Scientist: A glutamate juts from a helix of our target, a DUF86 domain-containing protein from Cyanophyceae, and a nanobody lies against it.

The target is: MNRDKSSLLDIFNAANRVLQFAKGMDKSVLATNEEKQSAILYQIIIIGEATKRLSPEFRSQYPEIPWKDIAGMRDILVHQYDKINATTLWDVVEKDIPELLELLNCLFPDFR

The starting nanobody is: EVQLVESGGGLVQAGGSLRLSCVASGIISRLIAMAWYRQPPGNERDWVATIMSRNTYYADSVKGRFTVSRDNAKNTLYLQMNSLEPEDTATYYCWDLPNKIWGQGTLVTVSS

A model of the two together, with the target as the first chain:
Amino acid sequence: MNRDKSSLLDIFNAANRVLQFAKGMDKSVLATNEEKQSAILYQIIIIGEATKRLSPEFRSQYPEIPWKDIAGMRDILVHQYDKINATTLWDVVEKDIPELLELLNCLFPDFR
Amino acid sequence: EVQLVESGGGLVQAGGSLRLSCVASGIISRLIAMAWYRQPPGNERDWVATIMSRNTYYADSVKGRFTVSRDNAKNTLYLQMNSLEPEDTATYYCWDLPNKIWGQGTLVTVSS
């Protein structure tokens, strides 16, 4: 499997794991569950690292994908003392991850 | 079958504004994954902006000057272009991400 295909698969799988880990939760429940927060953050880190592993050539073929925003998703979640921003985490889980999956499914339908 | 038709191009002086439209026919359930591209004379198509379900993304060269919006009732995607510069001169295309379909293009000429 070439590196770009492997990295795309990692992004797909990590994004789906975020949704799976957050299933049945609401904002207030996630905000108090540090175990789930950490598990979800880890998957978001995987998404960012896999995005950075994509070749510049591959990324240039899809300029419509916000690669920098995807790669930096983890940075918006961490504040002083490396605490997770639970409100921002909920926004990522509820809005950004489903949109990322929608975008990838639109552009890479054969990958699934 | 999906068709995209751009309109609203024309000649404008530097510093001026134009609003482009992209009407989709034969349709798609929603205008949730669309992009604007432009092709300057003698050059390749360059990405301008992407609109998704919740977020809109812009190329650095147009950020703060261009705004994408949509009207799903009219199946129309818009590109509001302000503070136009001569380097914005190009044929502008809309692009449907899921179906990978280009519109016919509309020419924008920005005179100094």
């Amino acid at each position: 499997m070439n590196r770009d295909k492997s990295s795309l698969l990692d992004i797909f799988n990590a994004a789906n794991r975020v949704l799976q880990f957050a299933k049945g939760m609401d904002k207030s429940v996630l905000a108090t569950n540090e175990e789930k927060q950490s598990a979800i953050l880890y998957q978001i880190i995987i998404i960012g690292e896999a995005t950075k592993r994509l070749s510049p050539e591959f990324r240039s073929q899809y300029p419509e994908i916000p690669w920098k925003d995807i790669a930096g998703m983890r940075d918006i979640l961490v504040h002083q003392y490396d605490k997770i921003n639970a409100t921002t985490l909920w926004d990522v889980v509820e809005k950004d991850i489903p949109e990322l999956l929608e975008l990838l499914n639109c552009l890479f339908p054969d990958f699934r | 079958e999906v068709q995209l038709v751009e309109s609203g191009g024309g000649l404008v002086q530097a510093g001026g504004s134009l609003r482009l439209s992209c009407v989709a026919s034969g349709i798609i359930s929603r205008l949730i994954a669309m992009a604007w591209y432009r092709q300057p004379p003698g050059n390749e198509r360059d990405w301008v902006a992407t609109i998704m379900s919740r977020n809109t993304y812009y190329a650095d060269s147009v950020k703060g000057r261009f705004t994408v919006s949509r009207d799903n009732a009219k199946n129309t995607l818009y590109l509001q272009m302000n503070s136009l510069e001569p380097e914005d001169t190009a044929t502008y295309y809309c692009w449907d991400l899921p179906n990978k379909i280009w519109g016919q293009g509309t020419l924008v000429t920005v005179s100094s």

How do they meet?

Colleague: Every structure and binding outcome here is computed, with nothing measured. Numbering runs sequentially along each chain, without an antibody scheme. The nanobody's CDR2 gathers around that glutamate, Glu99. Its CDR3 lies by the target's helical Cys106 and Leu107, and its framework residues Tyr37 and Trp47 meet a target loop at Pro63 and Glu64. All replacements are in the nanobody.

Scientist: What does Thr50Ala + Lys100Arg do?

Colleague: Predicted affinity is far lower. Thr50 in CDR2 and Lys100 in CDR3 start out hydrogen-bonded to the target backbone, at Glu64 and Leu107 respectively. Alanine lacks the hydroxyl and arginine has a bulkier tip, but this candidate has no reliable pose, and neither replacement can be singled out.

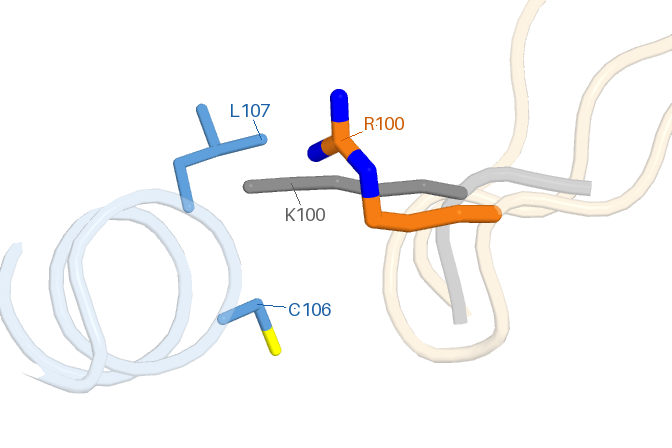
Lys100Arg near the target's Cys106 and Leu107, with the old side chain gray, the new one orange and target residues blue. Only one of the repeated predictions is pictured each time, with dashes for its possible hydrogen bonds; the text counts only contacts that most of the models share.

Scientist: And Ser53Asn + Arg54His, in CDR2?

Colleague: Predicted affinity is about the same. Both positions keep their backbone hydrogen bonds to the target's Glu99. Asn53 loses serine's bond to Glu102, while His54 rests against Glu99 as well as Lys95, which arginine already meets. The starting nanobody remains the working design.

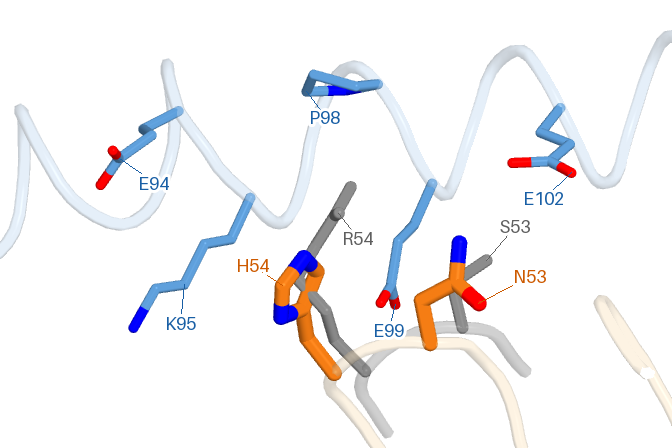
Ser53Asn + Arg54His beside the target's Lys95, Glu99 and Glu102.

Scientist: What about Ser53Thr alone?

Colleague: It is computed to be neutral and is not kept. The backbone bond to the target's Glu99 stays and the bond to Glu102 again goes, so the latter seems dispensable here.

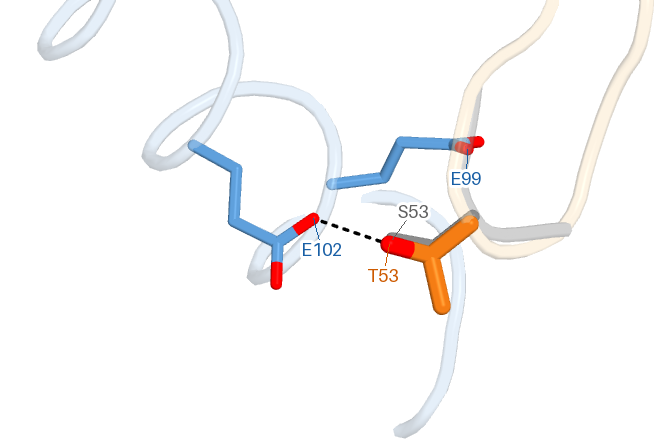
Ser53Thr with the target's Glu99 and Glu102.

Scientist: How does Ile32Tyr + Asn55Lys fare?

Colleague: There is little change in predicted affinity. In CDR1, Tyr32 only grazes the target's Glu102, where isoleucine packs. In CDR2, Lys55 trades asparagine's hydrogen bonds to Asp96 and Glu99 for a salt bridge with Asp69. That may offset the losses, but the pair is not adopted.

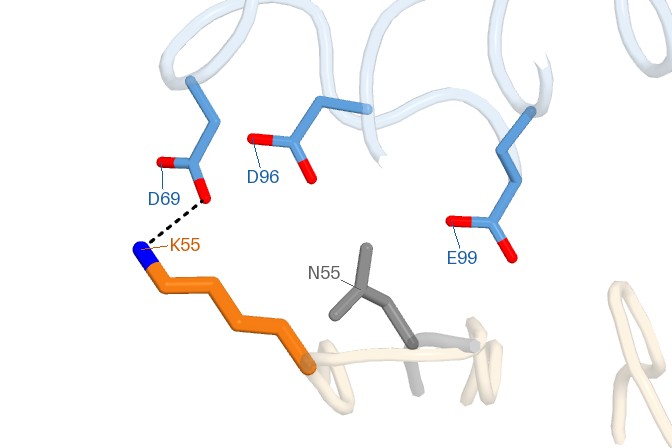
Asn55Lys among the target's Asp69, Asp96 and Glu99.

Scientist: What happens with Tyr57Glu, in CDR2?

Colleague: It is computed to be strongly unfavorable, and the nanobody cannot be placed with confidence. Tyr57 lies against the target's Pro66. Glutamate removes a ring suited to covering proline and brings negative charge near Asp69 and Glu99; both probably hurt.

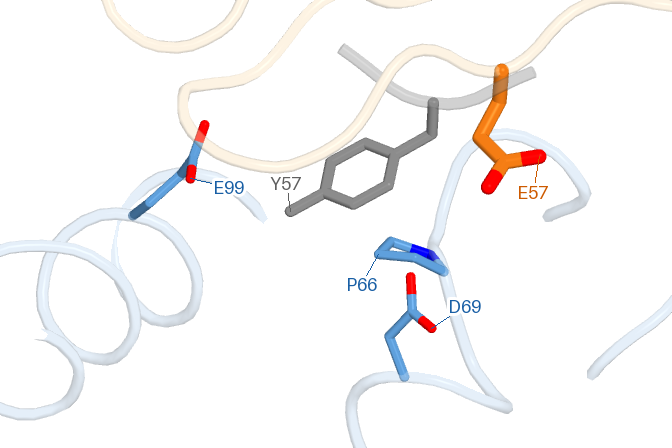
Tyr57Glu near the target's Pro66, Asp69 and Glu99.

Scientist: And Thr50Ser + Tyr57Phe?

Colleague: Predicted affinity is much lower, with no dependable pose. Serine could in principle still bond to the target's Glu64 backbone, and phenylalanine could still cover Pro66. Threonine's methyl, tyrosine's hydroxyl or both may therefore matter.

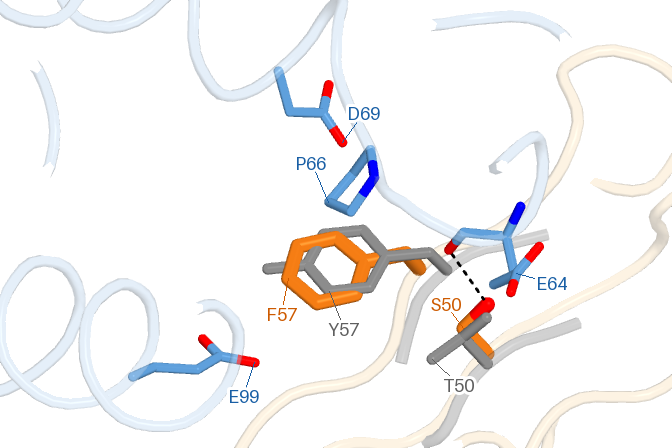
Thr50Ser + Tyr57Phe by the target's Glu64, Pro66, Asp69 and Glu99.

Scientist: What does Arg54Tyr do?

Colleague: Predicted affinity is far higher, and this becomes the working design. Like arginine, tyrosine leans on the target's Lys95 and bonds through its backbone to Glu99, so the contacts alone don't explain the gain. Plausibly, a large neutral ring suits lysine's hydrocarbon stem and avoids pairing positive charges.

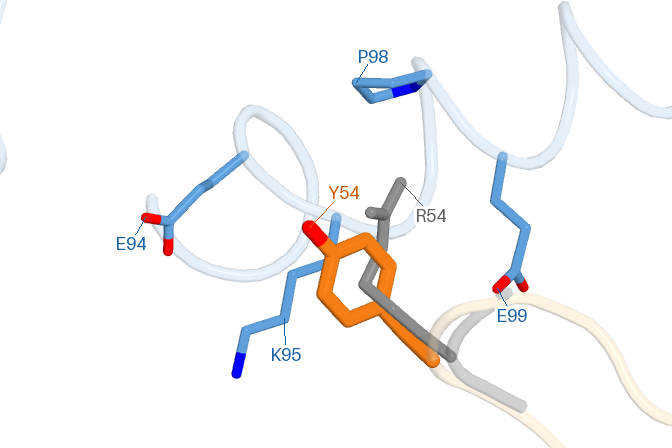
Arg54Tyr alongside the target's Lys95 and Glu99.

Scientist: How about Leu97Glu + Pro98Gly, in CDR3?

Colleague: The pair is computed to be highly unfavorable, leaving the pose uncertain. In the working design, Leu97 brushes the target's Glu64, Leu103, Cys106 and Leu107, and Pro98 sits against Cys106. An acid may fit poorly in that largely nonpolar patch, though glycine could also loosen the loop.

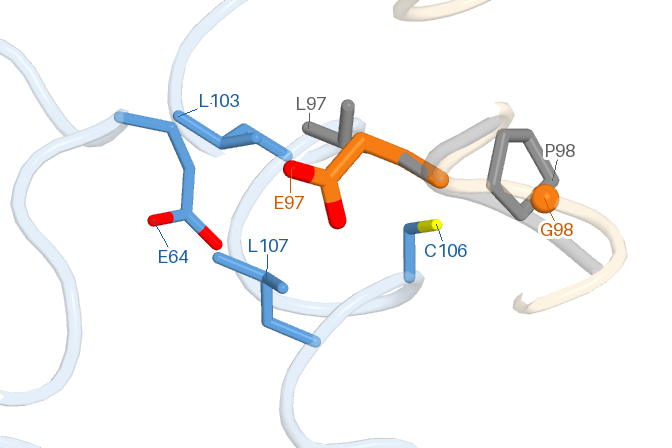
Leu97Glu + Pro98Gly facing the target's Glu64, Leu103, Cys106 and Leu107.

Scientist: And Ile32Tyr + Tyr57Ser?

Colleague: Predicted affinity is far lower, and no convincing complex emerges. Ile32 normally meets the target's Glu102, and Tyr57 now covers Pro66 and Asp69. Tyr32 appears earlier in a neutral pair, so suspicion falls on serine, which is too small to span that surface.

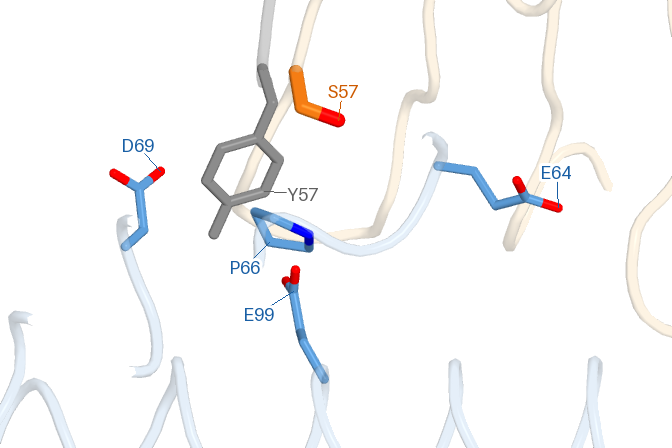
Tyr57Ser near the target's Glu64, Pro66, Asp69 and Glu99.

Scientist: What comes of Met52Tyr, in CDR2?

Colleague: This candidate is computed to be very unfavorable and has no trustworthy pose. Flexible Met52 nestles against the target's Glu99 and Leu103, where a broad, rigid ring probably lacks room.

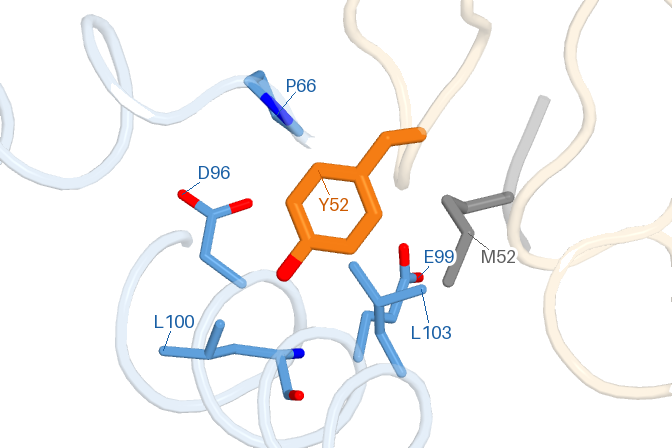
Met52Tyr near the target's Pro66, Glu99 and Leu103.

Scientist: And Met52Glu + Leu97Asp?

Colleague: Much lower predicted affinity results, again without a settled pose. Both original side chains are nonpolar and reach the target's Leu103. Acids there would probably be costly to shield from water, and could be repelled by Glu99 and Glu64.

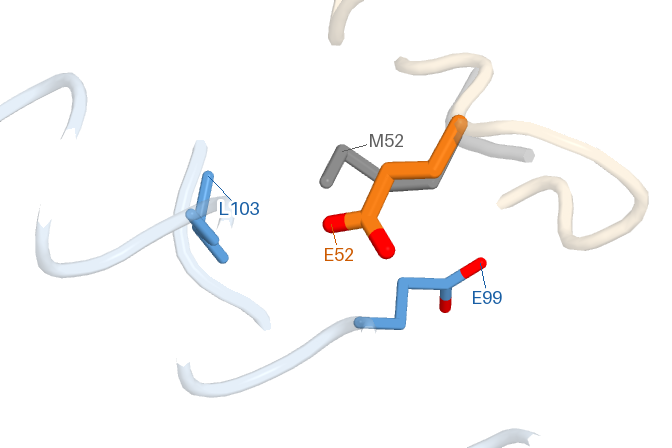
Met52Glu, laid onto the working design's pose, with the target's Glu99 and Leu103.

Scientist: What about Lys100Ile?

Colleague: It is computed to be markedly unfavorable. Lys100 only skims the target's Cys106, Leu107 and Pro109, while isoleucine makes no consistent contact. Lysine's reach or its charge near an acidic site may help, but such light contacts hardly explain so large a loss.

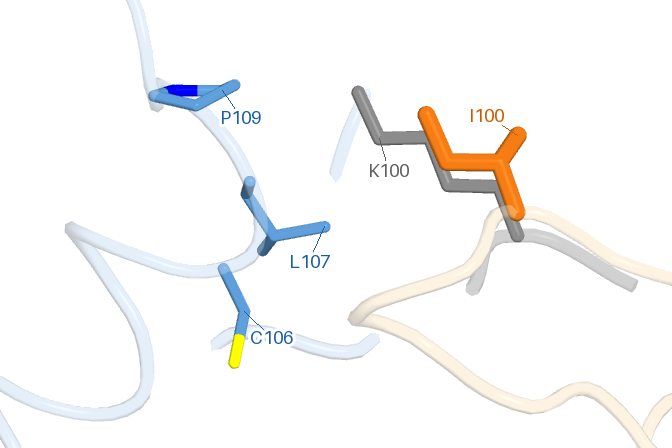
Lys100Ile by the target's Cys106, Leu107 and Pro109.

Scientist: How does Ser53Thr + Leu97Met do?

Colleague: Predicted affinity is higher, and both replacements enter the working design. Thr53 adds a hydrogen bond to the target's Glu102. Met97 settles against Glu64, Leu103 and Cys106, which leucine only brushes, and the nanobody's Trp95 gains contact with Glu64 and Leu107. Since Ser53Thr alone is neutral in the starting nanobody, methionine's longer reach is the likelier cause, though it is not isolated.

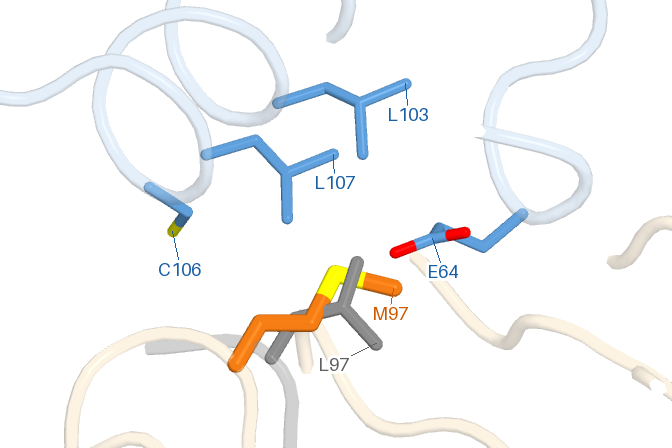
Leu97Met with the target's Glu64, Leu103, Cys106 and Leu107.

Scientist: And Met52Leu + Pro98Gly?

Colleague: That is computed to be favorable, and both carry forward. Leu52 holds the target's Glu99 and Leu103 but lets go of Glu102, while Gly98 has less contact with Cys106 than proline. Elsewhere, the nanobody's Ile32, Tyr37 and Tyr54 gain packing against Glu102, Pro63 and Glu99 respectively, although Tyr57 and Lys100 lose hydrogen bonds. The nanobody may seat better overall, through either replacement or both.

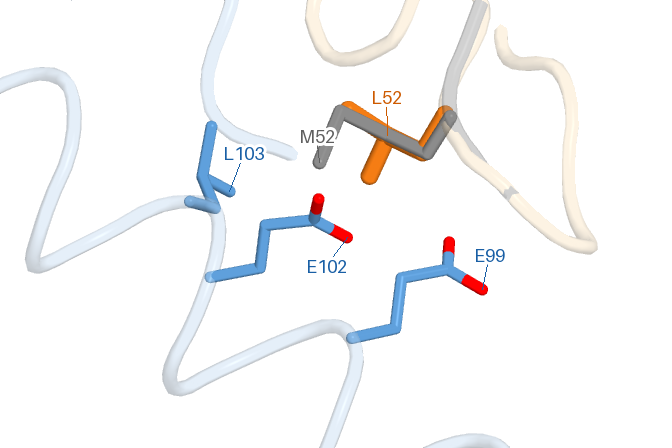
Met52Leu beside the target's Glu99, Glu102 and Leu103.

Scientist: What does Gly98Thr + Lys100Tyr give?

Colleague: Predicted affinity is lower. Thr98, like glycine, only grazes the target's Cys106. Tyr100 bonds to the Cys106 backbone in place of lysine's packing against Leu107. The nanobody's Ile32, Tyr37 and Met97 also lose packing, which may outweigh the new bond.

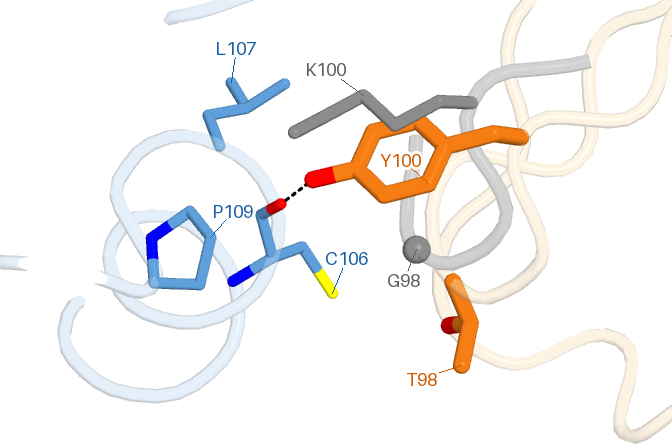
Gly98Thr + Lys100Tyr near the target's Cys106, Leu107 and Pro109.

Scientist: And Ala35Asn, in CDR1?

Colleague: It is computed to be unfavorable. Either side chain makes only glancing contact with the target's Glu64. The nanobody's Tyr37 loses its packing on Pro63, and Lys100 shifts from Leu107 to the Cys106 backbone. The larger polar group may disturb its neighbors without gaining a bond itself.

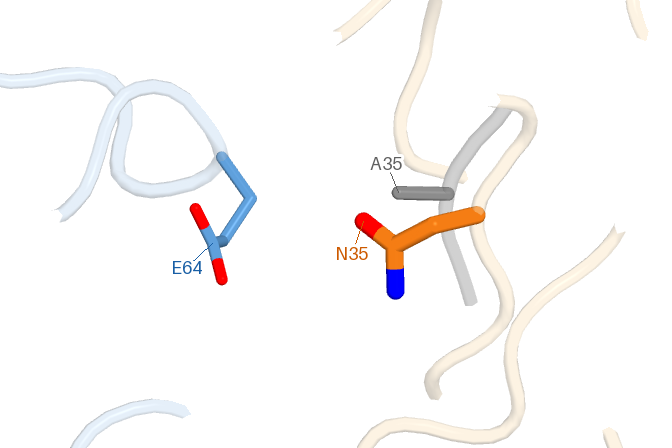
Ala35Asn next to the target's Glu64.

Scientist: How about Leu52Tyr + Tyr54Ala?

Colleague: Predicted affinity is far lower, with the binding mode unresolved. Tyrosine probably crowds leucine's place by the target's Glu99 and Leu103, as inferred for Met52Tyr. Alanine also removes the ring covering Lys95 and Glu99, so either could contribute.

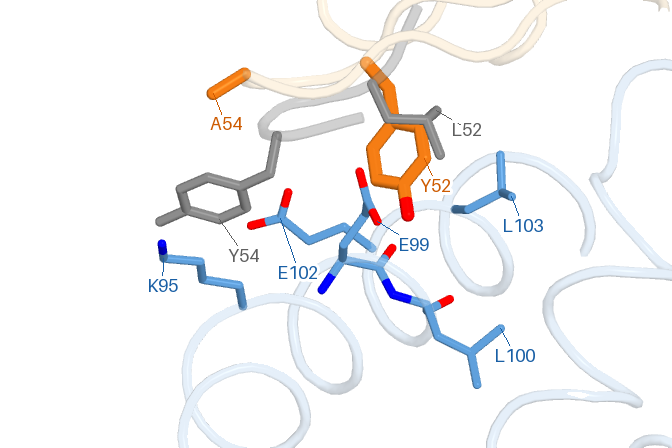
Leu52Tyr + Tyr54Ala by the target's Lys95, Glu99, Glu102 and Leu103.

Scientist: And Tyr54His + Tyr57Asn?

Colleague: Together they are computed to be strongly unfavorable. His54 keeps tyrosine's contacts with the target's Lys95 and Glu99, and Asn57 still meets Pro66 while hydrogen-bonding to Asp69. Smaller side chains may cover these less well, and the nanobody's Tyr37 and Lys100 lose packing, but the contacts only partly explain the drop.

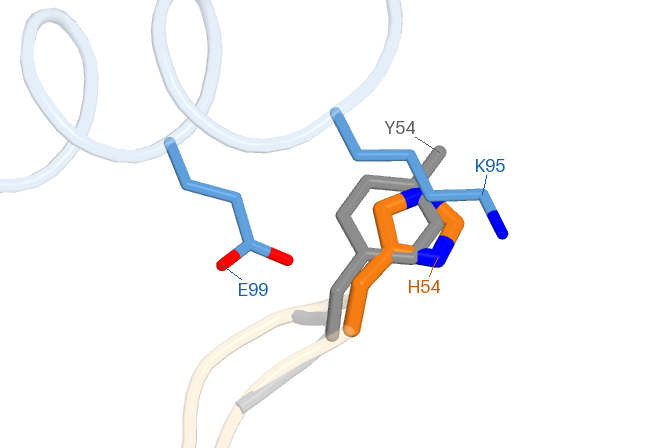
Tyr54His with the target's Lys95 and Glu99.

Scientist: What about Asn55Gln + Gly98Trp?

Colleague: Predicted affinity comes out lower. Gln55 preserves the hydrogen bonds to the target's Asp96 and Glu99. Trp98 adds packing against Asn105 and Cys106, while the nanobody's Lys100 leaves Leu107 for the Cys106 backbone. The added contact brings no net benefit, and the cause is unclear.

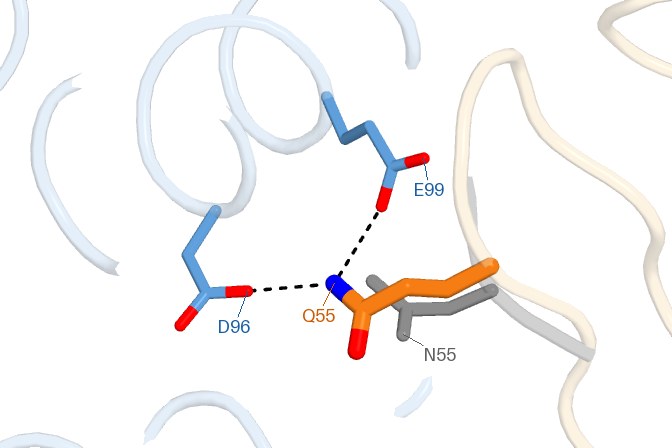
Asn55Gln beside the target's Asp96 and Glu99.

Scientist: Which design is best overall?

Colleague: The working design, Met52Leu + Ser53Thr + Arg54Tyr + Leu97Met + Pro98Gly. Its interface is modelled with confidence, and its predicted affinity is far higher than at the start.

Its sequence is: EVQLVESGGGLVQAGGSLRLSCVASGIISRLIAMAWYRQPPGNERDWVATILTYNTYYADSVKGRFTVSRDNAKNTLYLQMNSLEPEDTATYYCWDMGNKIWGQGTLVTVSS

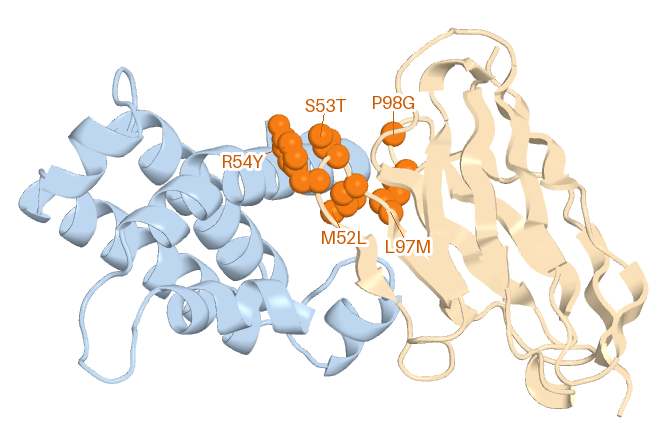
The whole final complex, with the target pale blue, the nanobody pale orange and side chains that differ from the start as orange spheres.

Scientist: So what does this target want from a binder?

Colleague: The predictions favor a CDR2 wrapped around the target's Glu99. That means a flexible or compact nonpolar side chain at 52 against Leu103, tyrosine at 54 over Lys95, and tyrosine at 57 over Pro66 and Asp69. Asn55 supplies hydrogen bonds to Asp96 and Glu99 and Thr53 one to Glu102, though both positions seem more forgiving.

At the target's Pro63 and Glu64, the favored design keeps Tyr37, Trp47 and Thr50, with a small Ala35 nearby. In CDR3, the predictions favor methionine at 97 against Leu103 and Leu107, and lysine at 100. Glycine at 98 is accepted, though never tested alone.

They argue against an acid or smaller side chain at 57, tyrosine at 52, isoleucine at 100 and, from paired replacements only, acids at 52 and 97, changes to Thr50 and bulk at 98.